The target is a bacterial DUF1896 domain-containing protein: MKAKNNRQELSYYGLLLHSYLQESHPDKTEDSQFIKTRADIAAEAYSNAIKDGYSHDRAEEMACKALYEGLLFSKFDTVRSILLEEFSYIPESEVFQKTMLLLPLCEEVFTEYTLHDEFAYSAEYNLLYTELVGLIDIWEDEHEL

The starting design is a minibinder of 63 residues: GRSPEEKAEKFEEFSEMAIDSTSEAAEAVLRYLENGDPEDLERAITYARRAAMSIRFARGYLS

A model of the two together, with the target as the first chain:
């Protein structure tokens, strides 16, 4: 029996999701109930795929699809990328903190769009990107960085 | 800070977005008035908000 602590152990899918959230959705990293629920859904998808006769590789694909559903477009990564690409004068050491500061402010732009896992490849992404640059530009001017 | 030339380019970009969004909102309003489809009303509201935001951002580059 493997346990990280006496009360709880993250499943395989729980560890995968936690690692993904640290990079792409750091605002969700501490939501233990969300992580457990998604990990359980992914594990059930794997089990059902094996019962339906799929290979282990295919079952893993189906499980990961369930695990990451709705999480492949990252608001955090989008804003971070804009800071790195359009505001390169900001020291890289400050980018994470500034991204976390700006993310709630950027919500008024994100809510204009129906976000989905392939959104970064859609034509609307370019509009979103441009609007976020505009919002951040104006905020930066008002705060004289 | 952006240069005056970069600000002018951004002003033009957001002005064009405002015009396009206003056109989309107007078209959605006309469809709503003709058919009463709630989805066209929601579309009109979304594009109207986008147009208003684009105007606000365009004004922000006029400094």
């Amino acid at each position: 029996m493997k346990a990280k602590n006496n009360r709880q152990e993250l499943s395989y899918y729980g560890l995968l999701l936690h690692s993904y959230l640290q990079e792409s959705h750091p605002d969700k990293t501490e939501d233990s109930q969300f992580i457990k629920t998604r990990a359980d859904i992914a594990a059930e998808a794997y089990s059902n795929a094996i019962k339906d006769g799929y290979s282990h590789d295919r079952a893993e694909e189906m499980a990961c699809k369930a695990l990451y559903e709705g999480l492949l477009f990252s608001k955090f990564d989008t804003v971070r990328s804009i800071l790195l690409e359009e505001f390169s004068y900001i020291p890289e050491s400050e980018v994470f903190q500034k991204t976390m500061l700006l993310l709630p402010l950027c919500e008024e732009v994100f809510t204009e769009y129906t976000l989905h896992d392939e959104f970064a490849y859609s034509a609307e992404y370019n509009l979103l990107y441009t609007e976020l640059v505009g919002l951040i530009d104006i905020w930066e001017d008002e705060h004289e960085l | 800070g952006r240069s005056p030339e970069e600000k002018a380019e951004k002003f033009e970009e957001f002005s064009e977005m405002a015009i396009d969004s206003t056109s989309e909102a107007a078209e959605a309003v006309l469809r709503y008035l003709e058919n009463g489809d709630p989805e066209d009303l929601e579309r009109a509201i979304t594009y109207a908000r986008r147009a208003a935001m684009s105007i606000r951002f365009a004004r922000g580059y006029l400094s």

The site on the target is mostly helical and strongly acidic. Target residues L127, T130, G134, L135 and I138 offer a surface for packing, with E131 in their midst and D137 alongside. G134 has no side chain, which leaves room for a large group to lie against the helix. E108, V109, E112, Y113 and E124 form one flank of the site, and E86, F87 and D141 another.

The starting binder meets this surface with two helices. On the first, E13, F14 and M17 gather around target T130. On the second, R50, M53 and R56 face the stretch from target E108 to Y113, while F57 and Y61 lie over target G134. Binder R2, in the N-terminal loop, forms a salt bridge with target D137. All the structures and outcomes described here are computational predictions, not measurements.

The first candidate, R50H on the binder's second helix, outperforms the start in silico by a wide margin. Arginine lay against target Y113 and hydrogen-bonded to the backbone of E112. The shorter histidine instead rests on target L127 and E131 and hydrogen-bonds to the latter. Elsewhere, binder K7 and K10 gain salt bridges to target D141 and E86, while the first helix loses some packing. Giving E131 a polar partner may explain the gain, though much else shifts too. R50H is carried forward.

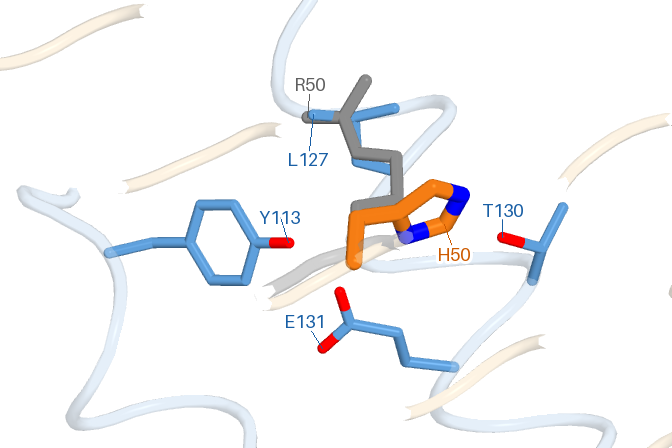
R50H near target Y113, L127, T130 and E131, with the old binder laid onto the new pose, the old side chain in gray, the new in orange and target residues in blue. In every panel, a dashed line is a polar contact in that particular model; some don't hold up in repeat predictions, and the text doesn't count them.

G1N, at the binder's N-terminus, scores below the running best. Both glycine and asparagine only graze the target. Binder R2 trades a hydrogen bond to target E86 for one to D141, K10 loses its salt bridge, and F14 comes off target T130. The cost may lie in these indirect changes, and glycine stays.

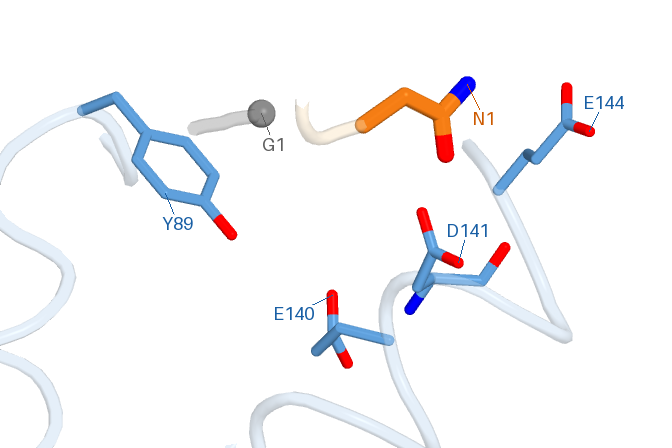
G1N beside target Y89, E140, D141 and E144.

E12L/S21Y, a pair of edits on the first helix, is predicted to boost binding. Position 12 makes no lasting contact before or after. Serine 21 made none either, but tyrosine is long enough to hydrogen-bond to target E131. Binder F14 regains its packing on E131 and H50 settles against target E112 and Y113, although the K7 and K10 salt bridges go. Tyrosine seems the likelier contributor, but neither edit is tested alone. Both enter the running best.

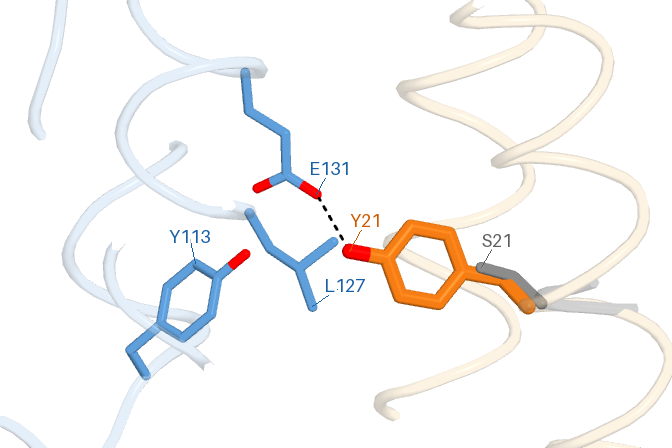
S21Y with target Y113, L127 and E131, the old binder laid onto the new pose.

On the second helix, S54N underperforms the running best in silico. Serine had no stable contact, whereas asparagine touches target E131 and hydrogen-bonds to it. Meanwhile binder H50 loses its own bond to E131. This suggests competition for the carboxylate, in which case the new bond only displaces an existing one. The edit is dropped.

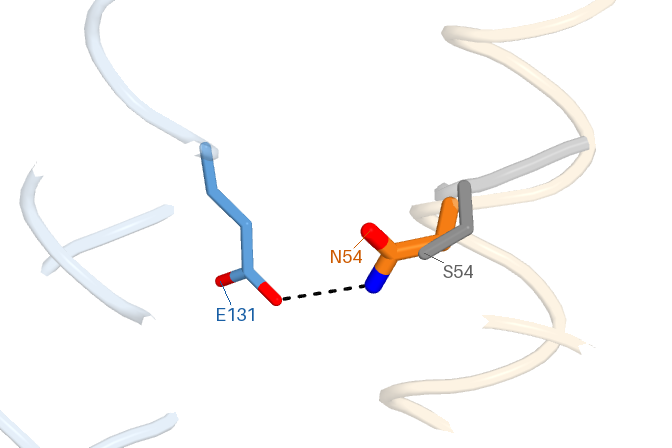
S54N next to target E131.

M53R is predicted to diminish binding sharply. In the running best, this second-helix methionine lies against target E131, and with arginine the binder can no longer be placed reliably. A positive charge might seem suited to an acidic site, but a charged group is costly to bury unless its partners are well positioned, which may be the difficulty here. M53 is kept.

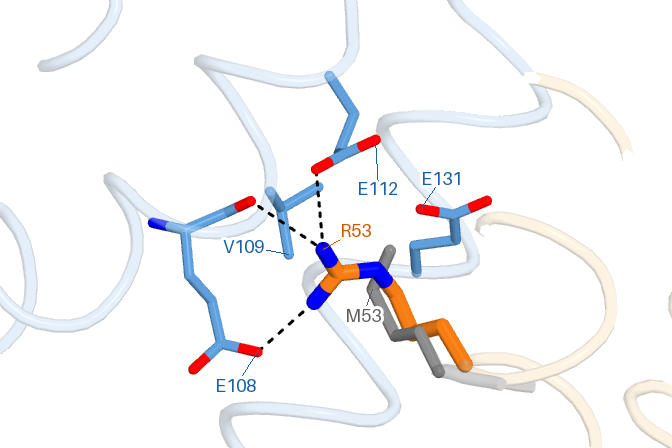
M53R among target E108, V109, E112 and E131.

F14V/R56E, with one edit on each helix, scores far below the running best. Binder F14 covered target T130, E131 and G134, and R56 formed a salt bridge with target E108. The candidate has no dependable pose from which to read new contacts. Valine offers much less surface than the ring, and glutamate would put like charges together, so either edit could be responsible. Neither is retained.

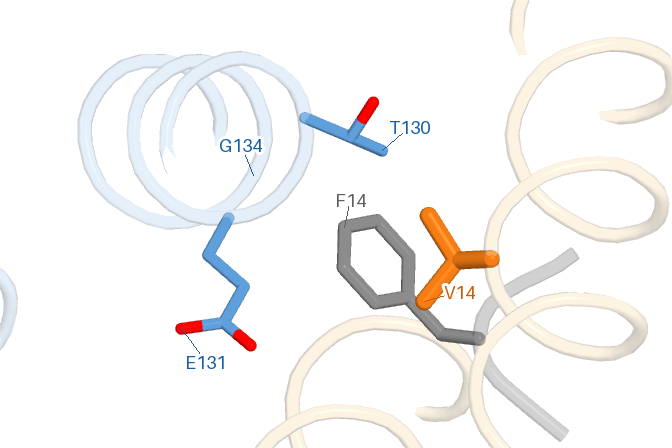
F14V with target T130, E131 and G134.

H50R, which restores the original residue, scores above the running best. Histidine's hydrogen bond to target E131 is given up. Arginine still lies against target E112 and Y113, and it adds a hydrogen bond to the E112 backbone and a salt bridge to E124. Binder Y21 also gains a hydrogen bond to target Y113, and M53 reaches target V109.

The preference at position 50 has therefore reversed since E12L/S21Y came in. A plausible reading is that Y21 now partners E131, leaving position 50 more useful on the flank. The running best is now the start plus E12L/S21Y.

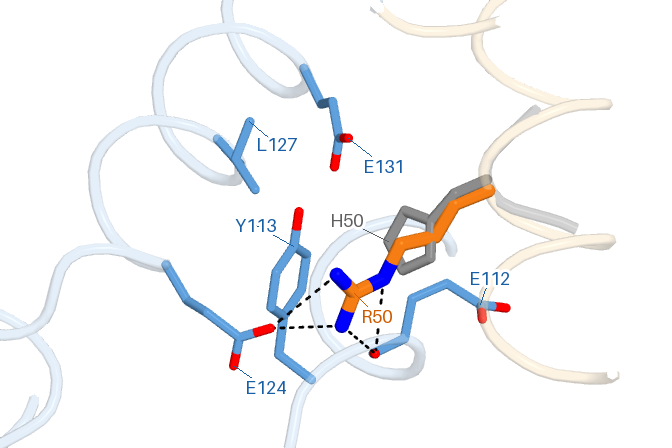
H50R amid target E112, Y113, E124, L127 and E131.

M53L is predicted to be harmless, scoring about level with the running best. Methionine rested on target V109 and E131, while the shorter, branched leucine only brushes E108, V109 and E112. Binder F57 picks up contact with V109, perhaps compensating. Set beside M53R, this suggests that nonpolar character matters more here than exact shape. With no gain, methionine remains.

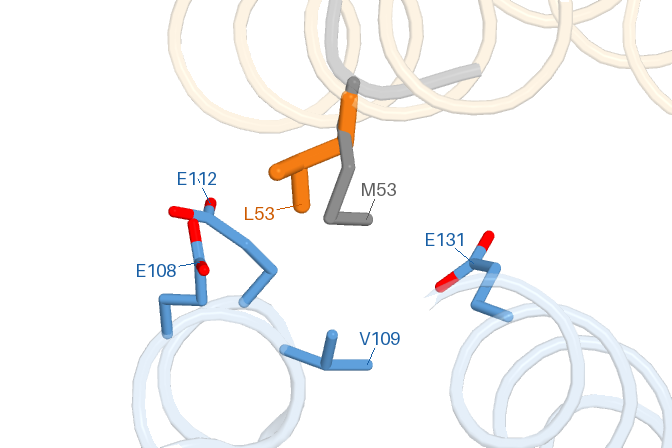
M53L with target E108, V109, E112 and E131.

The next candidate, R50Q, underperforms heavily in silico and is set aside. Arginine engaged target E112, Y113 and E124, but the glutamine version yields no trustworthy arrangement of the complex. Glutamine can donate hydrogen bonds, yet it is shorter and neutral, so it probably cannot reproduce arginine's hold on this acidic flank.

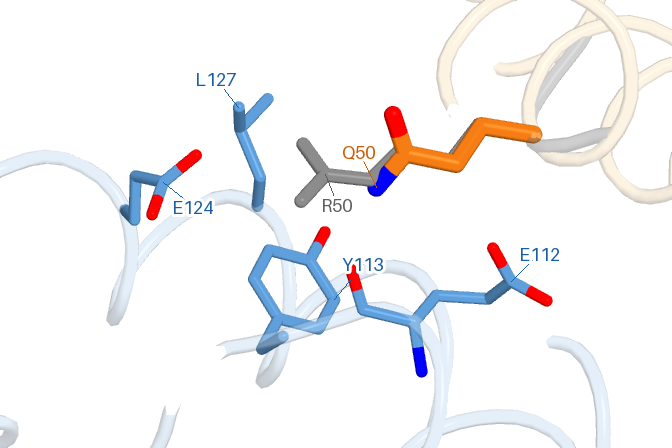
R50Q laid onto the earlier design's pose, with target E112, Y113, E124 and L127.

R50K/Y61F, both on the second helix, is predicted to be very harmful. Lysine keeps the charge but pairs with target E131 instead of E124, and hydrogen-bonds to Y113 instead of the E112 backbone. Binder Y21 loses its contacts with target Y113 and L127. At position 61, phenylalanine still covers target G134 and D137 and adds I138, but lacks the hydroxyl to bond with D137. These chemically modest edits thus rearrange the polar network, though their shares of the loss cannot be separated. Both are discarded.

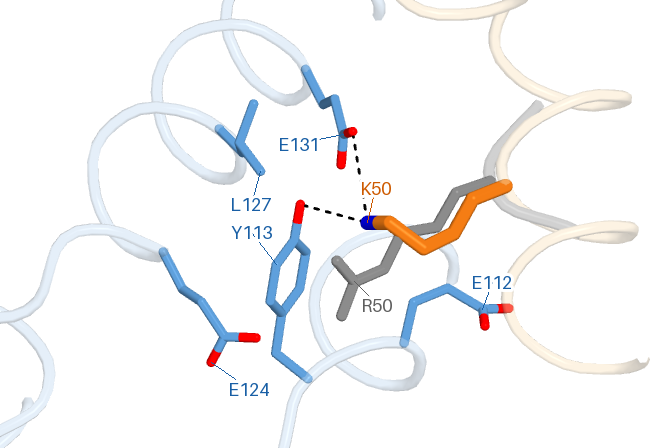
R50K near target E112, Y113, E124, L127 and E131.

With F14G, the design falls far below the running best in silico. The ring that spanned target T130, E131 and G134 is gone, and no convincing pose emerges. Glycine also tends to destabilize helices, so both lost packing and a looser first helix may contribute. F14 stays.

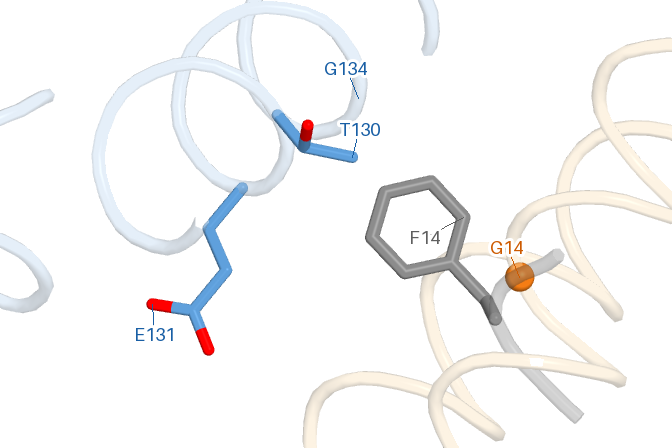
F14G facing target T130, E131 and G134.

I45R, on the second helix, leaves predicted binding essentially unchanged. Neither isoleucine nor arginine keeps in contact with the target, so the added positive charge presumably has no partner within reach. The edit is not adopted.

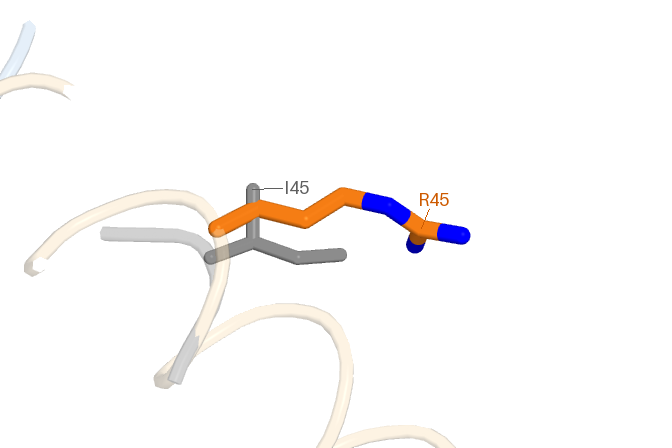
I45R, with no target residue close enough to be drawn.

In the N-terminal loop, R2Y is predicted to diminish binding greatly. Arginine lay against target D137 and formed a salt bridge with it. Tyrosine still touches D137 and supplies a hydrogen bond, but carries no charge. Since the partner is the same, the loss of charge pairing is the likely cause. R2 is retained.

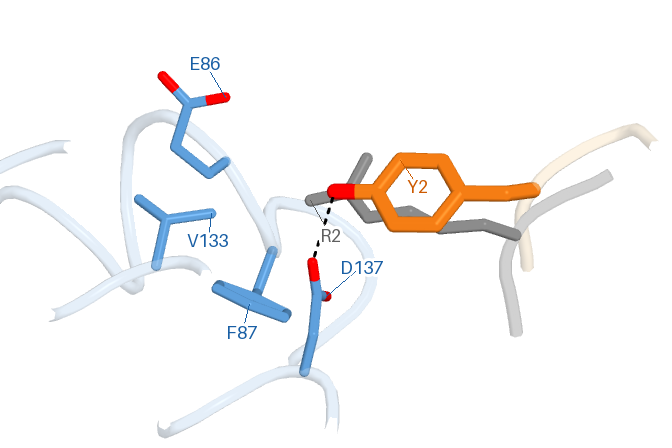
R2Y beside target E86, F87, V133 and D137.

K10Q/G60F scores on a par with the running best. On the first helix, position 10 only skims the target as either lysine or glutamine. On the second, glycine 60 hardly met target I138, whereas phenylalanine lies across D137, I138 and D141. The extra packing brings no net benefit, and the contacts do not reveal whether the edits are both neutral or cancel out. Neither is carried forward.

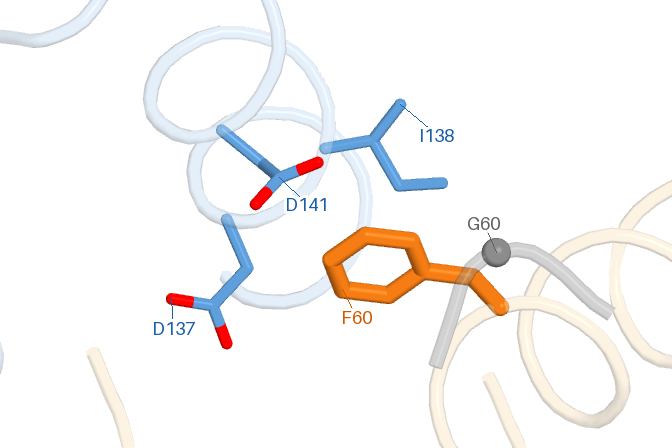
G60F with target D137, I138 and D141.

Y21F/T46I is predicted to be harmful. Phenylalanine 21 keeps the ring's contact with target L127 but loses the hydrogen bonds to Y113 and E131, and binder M53 also slips off E131. Position 46, on the second helix, just grazes target E112 in both forms. The missing hydroxyl is the more natural explanation, although T46I cannot be excluded. The running best stands.

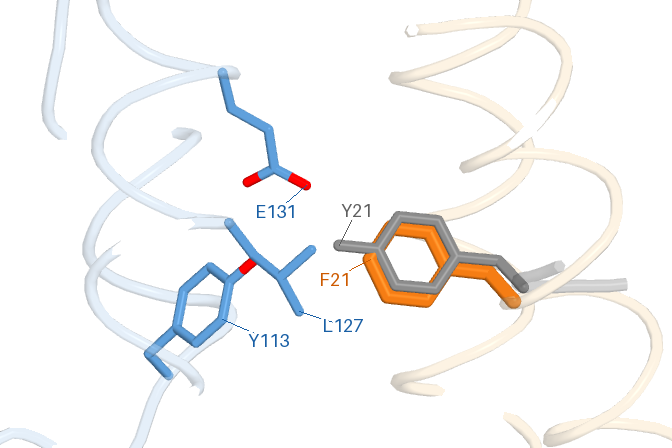
Y21F near target Y113, L127 and E131.

F57Y, on the second helix, scores far below the running best. Both rings sit against target E131, G134, L135 and I138, and binder M53 merely shifts from target E131 to E112, so the contacts do little to explain so large a drop. One possibility is that the hydroxyl is buried in a snug space without a partner. Phenylalanine is kept.

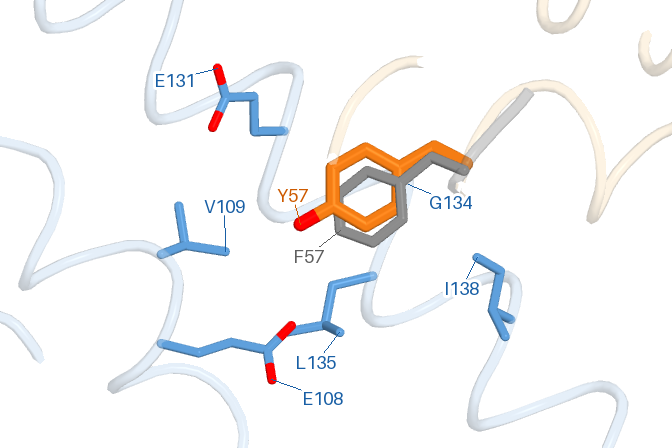
F57Y among target E108, V109, E131, G134, L135 and I138.

The pair R50Y/Y61H underperforms by a large margin in silico. The binder has no reliable placement, so only the old contacts offer clues. Tyrosine 50 cannot form arginine's salt bridge with target E124, and the smaller histidine 61 may fail to cover target G134 while reaching D137. Either or both could matter, and both are dropped.

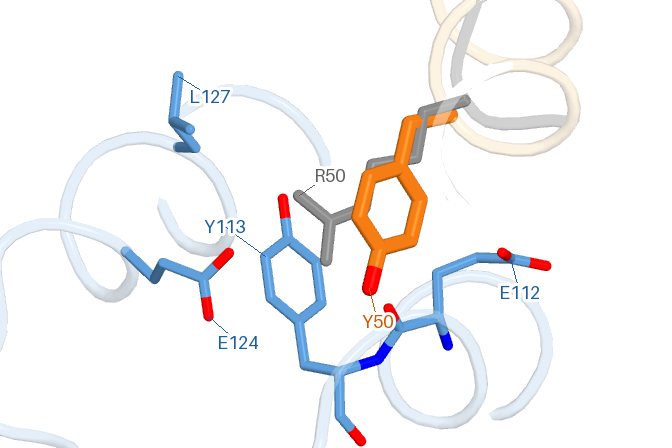
R50Y laid onto the earlier design's pose, beside target E112, Y113, E124 and L127.

F14V on its own is predicted to be strongly harmful. Where phenylalanine covered target T130, E131 and G134, valine scarcely reaches T130, and a new contact between binder M17 and target L127 does not make up for it. Together with F14G, this points to a need for a large side chain. It also shows that F14V is enough to cause a drop like that of F14V/R56E, leaving the effect of R56E unknown. F14 remains.

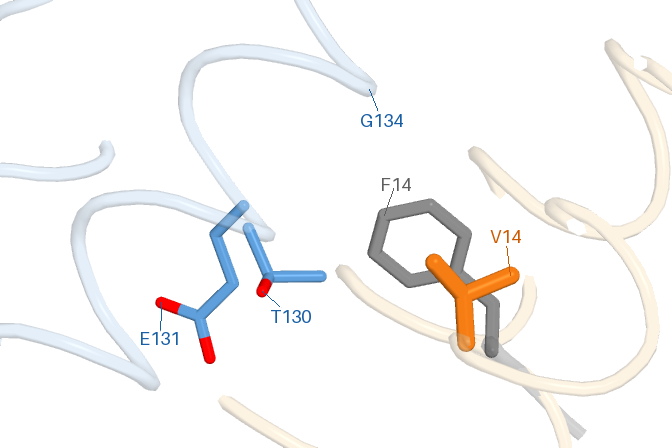
F14V alongside target T130, E131 and G134.

I45E is predicted to be neutral and is not taken up. Glutamate, like isoleucine, forms no persistent contact with the target. Position 45 thus tolerates either charge, as expected of a residue outside the interface.

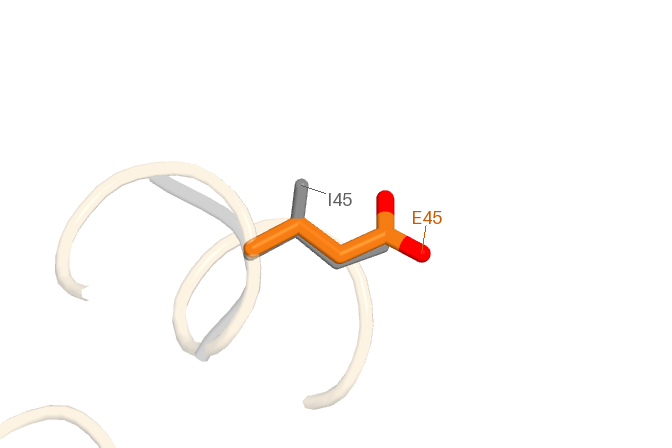
I45E, with no target residue near enough to show.

The best design overall is the start with E12L/S21Y, and it far outperforms the start in silico, with a confidently predicted interface: GRSPEEKAEKFLEFSEMAIDYTSEAAEAVLRYLENGDPEDLERAITYARRAAMSIRFARGYLS

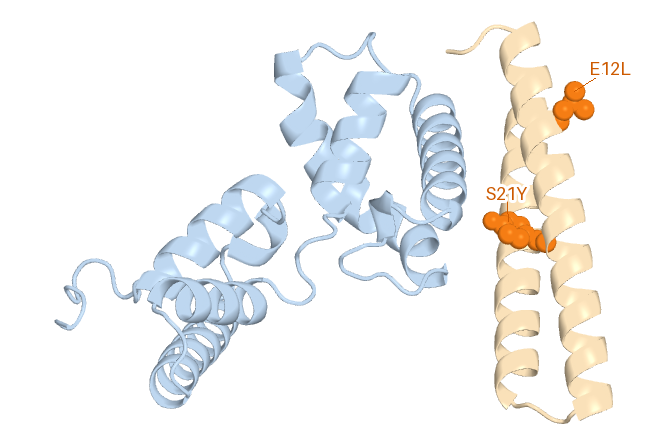
The whole final complex, with the target in pale blue, the binder in pale orange and the side chains changed by E12L/S21Y as orange spheres.

For this target, the predictions favor a binder that lays aromatic rings over the surface around target G134 and surrounds them with well-placed polar partners for the acidic residues. Binder positions 14 and 57 do best with phenylalanine, supported by a nonpolar methionine or leucine at 53. Tyrosine is favored at 21, where it rests on target L127 and hydrogen-bonds to Y113 and E131, and at 61, where it bonds to target D137, although the evidence for both comes from paired edits. Arginine is favored at 2, opposite target D137, and, once E12L/S21Y is present, at 50, where it links target E112, Y113 and E124. Binder R56 pairs with target E108, but its importance is not tested alone.

The predictions argue against shrinking binder position 14, adding a hydroxyl at 57, placing arginine at 53, or replacing the arginines at 2 and 50 in this design. They also disfavor asparagine at 1, and at 54, where it may compete for target E131. Charge at 45 and extra bulk at 60, the latter tried only with K10Q, bring no predicted gain, so the fit of each side chain to its partner appears to count for more than added charge or contact.